Scientist: The target is a bacterial restriction endonuclease domain-containing protein.

Target sequence: MQISLRKKRVNMEISQLLVPNYGRNNLEWSIDDNWIMINEFKLPKGWVNKRIDSPLYNKPLTPLLIEIPSGYPNVAPQNFYAEQKLQCGTDFITHYFDRPGSGIPSINKYTEHGWAWLCIHIKAWDNKTNFAKGDNLLTICKLIFDILSDKRNARRNFYG

Starting minibinder sequence: SNVSMEFLKTFPPEVREKIAAIDKDLGDNYVDMSKKEQDEKAAALFQLIAENINDIDHLKELAKAFVAVDLMAPEQAQAIFKKYAAKLEQ

Co-folded model of the target and the binder:
């Protein structure tokens, strides 16, 4: 028999950080399958979803998928996915995250099904015992929003 | 990270079943529990494990594990630790 303290930590972060910020009905997850999804993640000004067959078409909204590493919270999340057809002005999100996961099967399964892989390199991961005072799932979501908000960061191919 | 407390395998089967039931309930239902329920069940899990420990080093490991993932406040863990550590000295 084994007790997963990782699963308990992730549950607490969803309950105390993600639900208040994104709404319970906007979240899906499977900690056992290592993912969390915000179904309608709000995009910064200028971004629009151009997937014609999506209910989010022409809205500033995307699903955002976050992979939870097995070493969480000691290991930062490193794989994030959003709609491929996000557009800001004349640019698609893939113009800023222009490193396809070809040759990496776990990434290819997402990018082949309409997801853009957000290759964001986190330079410093400072998780704390009190998760509200350190880096956590919410700080990751806010980082992604901030990167998309600042064209200088989006154009630099941000590696943290 | 996942921390396996290997000493749990030495507990009687009926105790292991009770631990597994609370752990599964927390794993599956935590986000939809009230704050009161969350706190009560986390404390119940800690207490059920602590009362079946026969080795002070395992009790230290339990307290560290629950504090390390913020499942229990350090003060709460210390209070429960002192209670059960005193019983182990008898």
């Amino acid at each position: 028999m084994q007790i997963s303290l990782r699963k308990k930590r992730v549950n607490m972060e969803i309950s105390q950080l993600l639900v208040p910020n994104y709404g319970r009905n906007n979240l899906e997850w499977s900690i056992d399958d290592n993912w969390i999804m915000i179904n309608e993640f709000k995009l910064p000004k200028g971004w629009v979803n151009k997937r014609i067959d999506s209910p989010l078409y022409n809205k500033p909204l995307t699903p955002l998928l976050i992979e939870i590493p097995s070493g969480y919270p000691n290991v930062a999340p490193q794989n994030f996915y959003a709609e491929q057809k996000l557009q800001c002005g004349t640019d698609f999100i893939t113009h800023y995250f222009d490193r396809p996961g070809s040759g990496i099967p776990s990434i290819n399964k997402y990018t082949e099904h309409g997801w853009a892989w957000l290759c964001i390199h986190i330079k410093a991961w400072d998780n704390k015992t009190n998760f509200a005072k350190g880096d956590n799932l919410l700080t990751i979501c806010k980082l992604i929003f901030d990167i998309l908000s600042d064209k200088r960061n989006a154009r630099r191919n941000f590696y943290g | 990270s996942n921390v396996s407390m290997e000493f749990l395998k030495t507990f009687p089967p009926e105790v292991r079943e009770k631990i597994a039931a609370i752990d599964k309930d927390l794993g599956d239902n935590y986000v939809d529990m009230s704050k009161k329920e969350q706190d009560e069940k986390a404390a119940a899990l800690f207490q059920l494990i602590a009362e079946n420990i026969n080795d002070i080093d395992h009790l230290k490991e339990l307290a560290k594990a629950f504090v390390a993932v913020d499942l229990m406040a350090p003060e709460q863990a210390q209070a429960i630790f002192k209670k059960y550590a005193a019983k182990l000295e008898q």

Colleague: Every structure and binding outcome here is computed rather than measured.

Scientist: What does Y30R/L71A do to the binder?

Colleague: It is predicted to diminish binding sharply. Originally, Y30 rests against target N11, M12 and S15, and L71 against target K8 and M12. The variant cannot be placed reliably, perhaps because both mutations remove hydrophobic cover from that methionine.

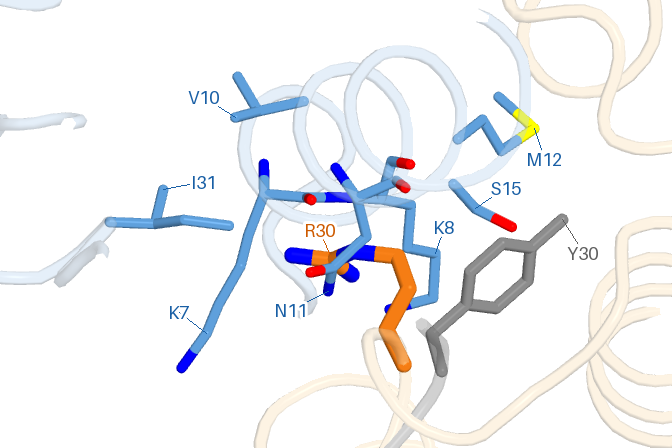
Y30R overlaid on the earlier pose near target N11, M12 and S15, with the old side chain gray, the new one orange and target residues blue. In every panel, a dashed line is a polar contact in that particular model; only those that persist from model to model count as bonds in the text.

Scientist: What about V31I/D32E/I49A/F66L?

Colleague: Predicted binding is greatly diminished. V31 normally nestles against target I14, S15 and W29, D32 forms a salt bridge with target R24, F66 meets target L5, and I49 grazes target I3. No dependable pose emerges to show which change matters, and the starting design remains the incumbent.

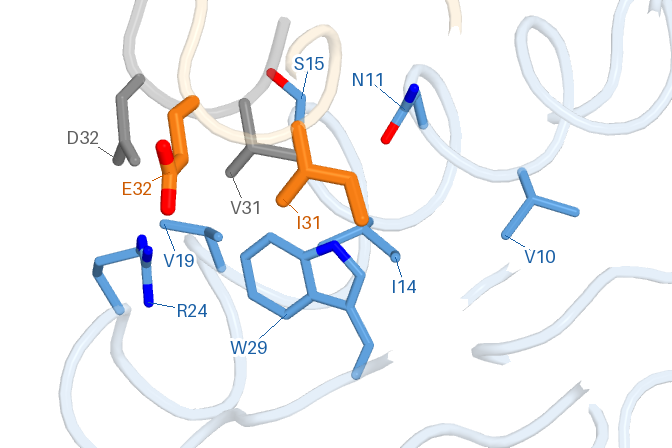
V31I/D32E overlaid on the earlier pose near target I14, S15, R24 and W29.

Scientist: And K9F/D32G/K35E/A65L?

Colleague: This too is predicted to diminish binding severely. Binder K9, K35 and A65 only skim the target beforehand. The new arrangement is uncertain, but glycine cannot keep the salt bridge to target R24 and may loosen the binder's second helix.

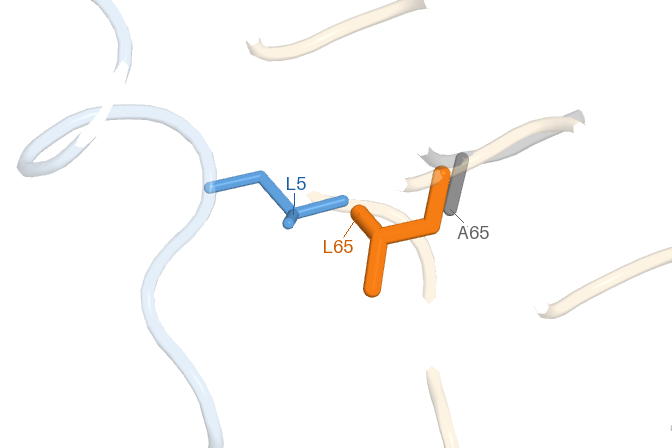
A65L overlaid on the earlier pose beside target L5.

Scientist: How does K35R/D70G fare?

Colleague: It is predicted to boost binding and becomes the incumbent. R35 brushes target Q16, as lysine does. D70, in a binder loop, lies against target T129, N130 and F131, whereas G70 just grazes target M12. Glycine might relax the loop or avoid burying a charge, but the contacts alone don't explain the gain, and neither mutation is isolated.

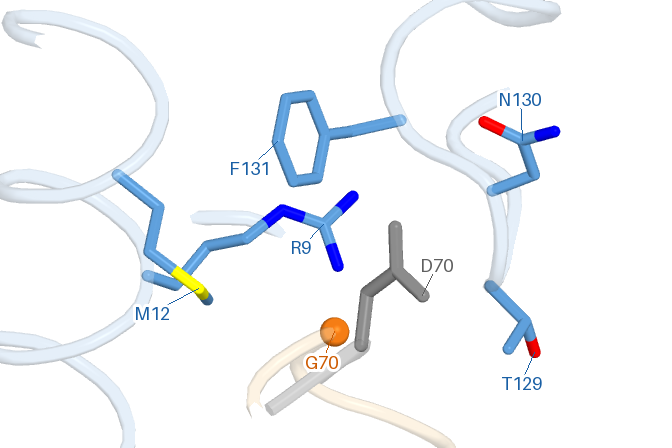
D70G with target M12, T129, N130 and F131.

Scientist: With those carried forward, what does L26N/L71M do?

Colleague: Modelled binding is much diminished. In the incumbent, L26's backbone hydrogen-bonds to target N11, and L71 touches target K8 and M12. The variant has no trustworthy pose. Asparagine may weaken the helix, or flexible methionine may fit less snugly.

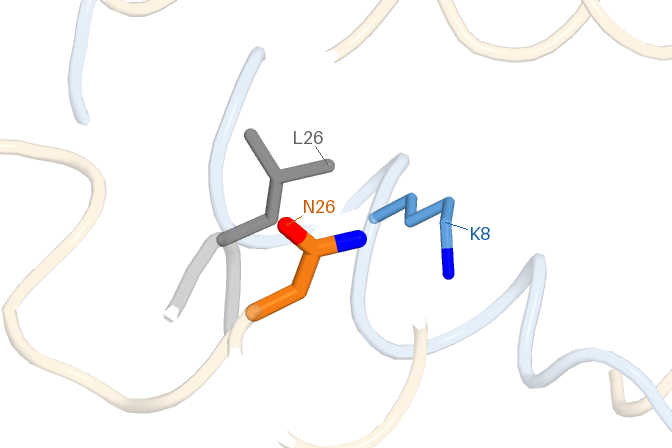
L26N beside target K8.

Scientist: What happens with G27L/V31N/A68H/L71I?

Colleague: They are predicted to diminish binding heavily. Beforehand, G27's backbone bonds to target N11, A68 skims target R9 and T129, and V31 and L71 make their nonpolar contacts. The new placement is unresolved, though polar asparagine plausibly suits target I14 and W29 poorly.

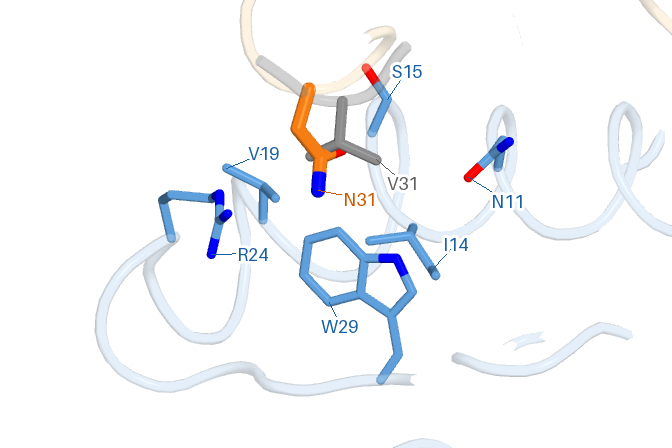
V31N overlaid on the earlier pose near target I14, S15 and W29.

Scientist: And S1N/D23L/V69L/G70F?

Colleague: Expected binding is again sharply diminished. The incumbent's S1 shares a backbone hydrogen bond with target S70, D23 meets target I3 and pairs with target K8, and V69 touches target L5. Leucine cannot replace that charge pair, and phenylalanine may crowd the glycine's loop, but no reliable pose confirms either idea.

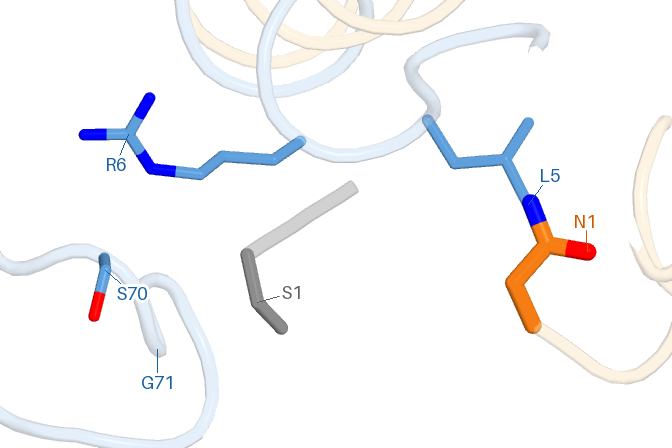
S1N overlaid on the earlier pose near target L5, R6, S70 and G71.

Scientist: What about S1N/L45K?

Colleague: That pair is predicted to diminish binding greatly. The binder sits differently, losing both S1's backbone bond to target S70 and L45's faint contact with target I3 and K8. Neither replacement engages the target consistently. Lysine might disrupt the third helix's packing or repel target K8.

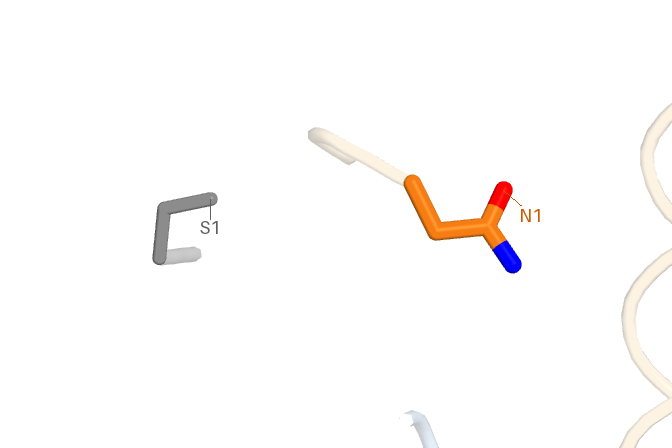
S1N, with the old binder overlaid on the new pose and no target residue near enough to draw.

Scientist: What does G27D do alone?

Colleague: It is predicted to boost binding, and joins the incumbent. D27 keeps glycine's backbone bond to target N11, adding contact with target K7 and a salt bridge to target K8. An acid likely suits these neighboring lysines. Elsewhere, binder M5 replaces I19 against target I3, and binder L26 loses its bond to target N11.

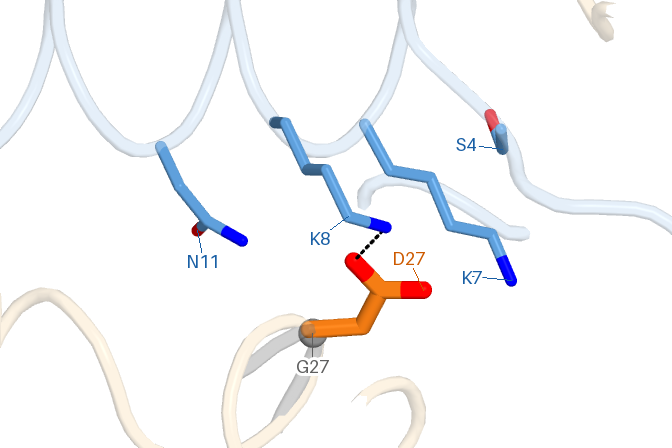
G27D with target K7, K8 and N11.

Scientist: How about R16A/V69D?

Colleague: Predicted binding is severely diminished. R16 previously lies along target M1, and V69 against target L5. With no credible pose, I can only infer that alanine is too short or that aspartate is unwelcome beside a leucine.

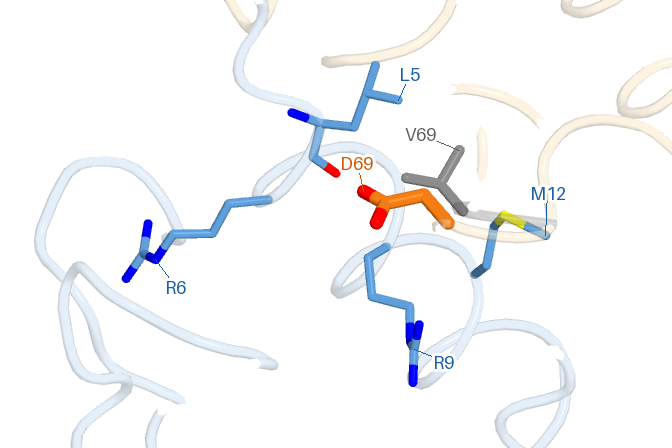
V69D with target L5, R6, R9 and M12.

Scientist: And I19V/L26V/V31I/R35L?

Colleague: The combination is predicted to diminish binding substantially. Binder position 19 shifts from target M1 to I3, V26 meets target K8, I31 trades target I14 for R24, and L35 reaches target M12, Q16 and F131. Despite new polar contacts elsewhere, binder V3 and M5 release target L5 and I3, and D27 loses its backbone bond to target N11. The rearrangement may cost more than it adds.

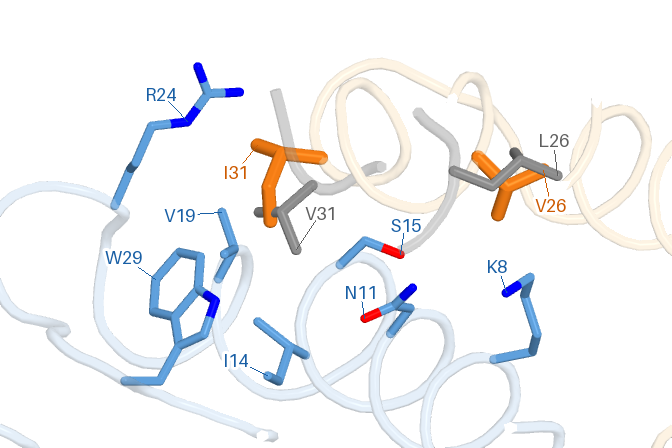
V31I/L26V with target K8, I14, S15, R24 and W29.

Scientist: What comes of M5L/E6D/Y30F/E89K?

Colleague: A boost in binding is predicted, so all four enter the incumbent. Binder L5 retains contact with target I3, and F30 with target N11, M12 and S15, while D6 and K89 make no lasting contact. The fourth helix engages further: A65 meets target L5, A68's backbone bonds to target R9, and V69 reaches target K8. Dropping tyrosine's hydroxyl may help the ring settle, though no single mutation can take the credit.

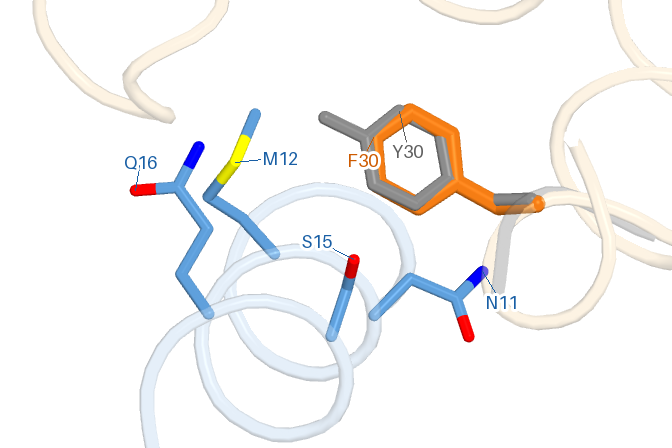
Y30F with target N11, M12, S15 and Q16.

Scientist: What about F30N by itself?

Colleague: It is predicted to diminish binding sharply. N30 touches target N11 and hydrogen-bonds to target S15 but leaves target M12, and binder L5 loses target I3. The new bond apparently cannot replace a ring against methionine.

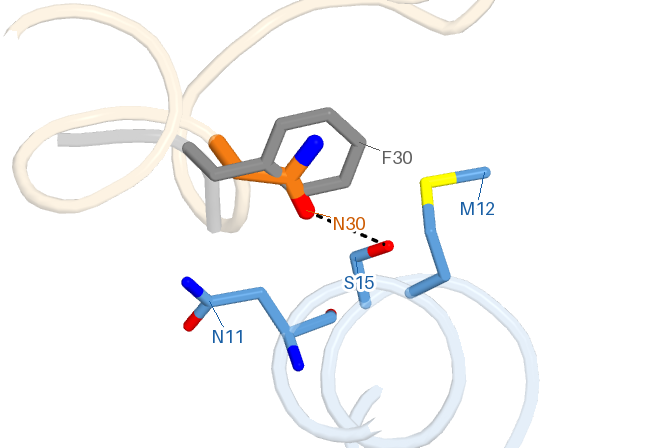
F30N with target N11, M12 and S15.

Scientist: How does L8Y/F30Y/V31F/A65L fare?

Colleague: Computed binding is greatly diminished. Y8 bonds to target M1's backbone but gives up target I3. Y30 and L65 keep their predecessors' partners, and F31 adds target N11. Other contacts form, yet binder R16 loses target M1, V69 loses target K8, and D32's salt bridge to target R24 breaks. The bulkier side chains may displace their neighbors.

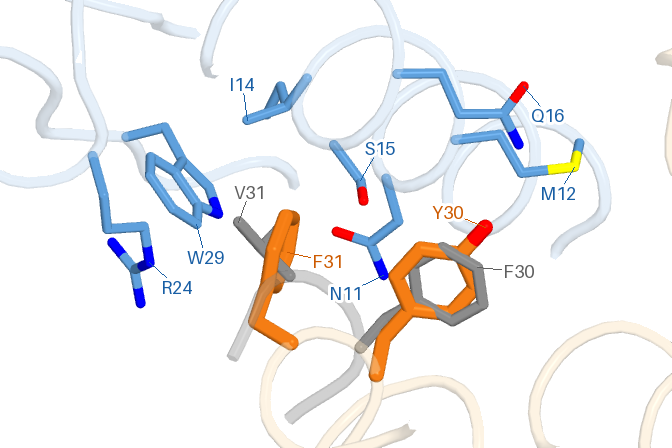
V31F/F30Y with target N11, M12, I14, S15, R24 and W29.

Scientist: And A68E?

Colleague: Predicted binding is essentially unchanged, so the incumbent keeps alanine. Both residues bond to target R9 through the backbone, which may explain why the side chain matters little.

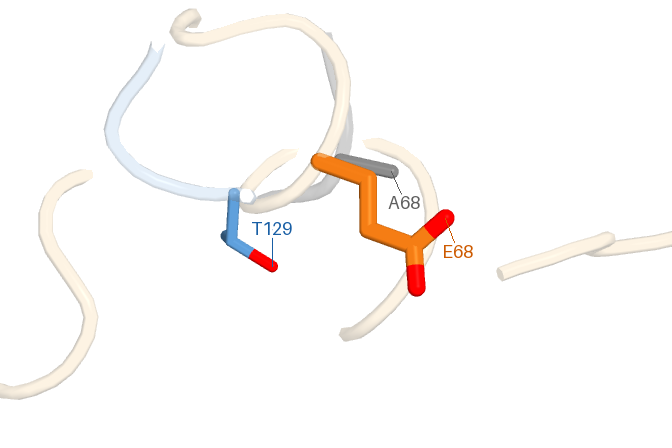
A68E beside target T129.

Scientist: What does L8H/R16Y/L26F/F30W do?

Colleague: It is predicted to diminish binding by a wide margin. Y16 still meets target M1 and F26 leans more fully on target K8, but H8 loses target I3 and scarcely reaches target M1, while W30 loses target S15. Binder L5 and V69 also shed contacts, and D27's backbone bond to target N11 disappears. Weaker hydrophobic packing and an oversized ring could both contribute.

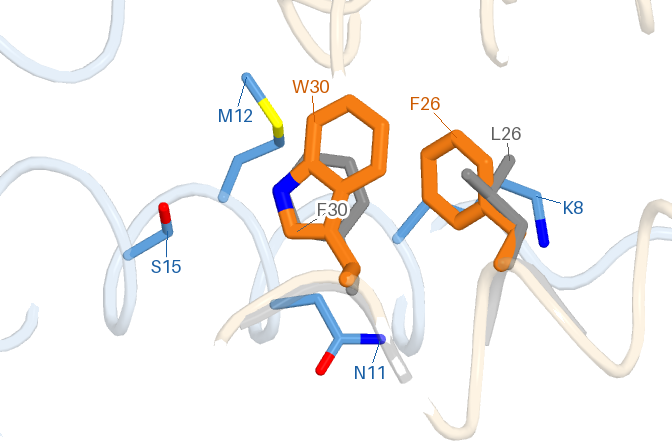
F30W/L26F with target K8, N11, M12 and S15.

Scientist: Which design is best overall?

Colleague: The incumbent carrying M5L/E6D/G27D/Y30F/K35R/D70G/E89K. Together these are predicted to boost binding greatly over the start, with a confidently modelled interface.

Final sequence: SNVSLDFLKTFPPEVREKIAAIDKDLDDNFVDMSRKEQDEKAAALFQLIAENINDIDHLKELAKAFVAVGLMAPEQAQAIFKKYAAKLKQ

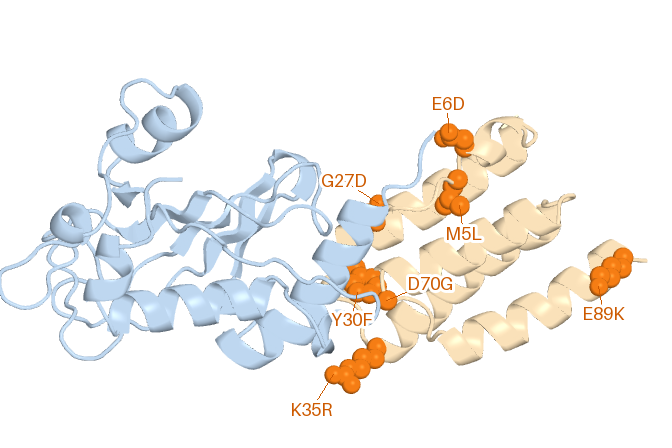
The whole final complex, with the target pale blue, the binder pale orange and side chains that differ from the start as orange spheres.

Scientist: So what does this target want from a binder?

Colleague: The predictions favor a second helix combining acids with closely fitted nonpolar groups. Single mutations give the clearest evidence: aspartate at binder position 27 beside target K7 and K8, and phenylalanine over asparagine at 30 against target M12. The favored design also pairs binder D23 and D32 with target K8 and R24, and seats V31 against target I14 and W29. Around these, binder L5, L8 and R16 cover target M1 and I3, while binder A65, V69 and L71 cover target L5 and M12, with glycine at binder position 70.

The predictions argue against removing those acids, making the hydrophobic contacts polar, or enlarging binder positions 8, 30 and 31, although most of these warnings come from combined mutations.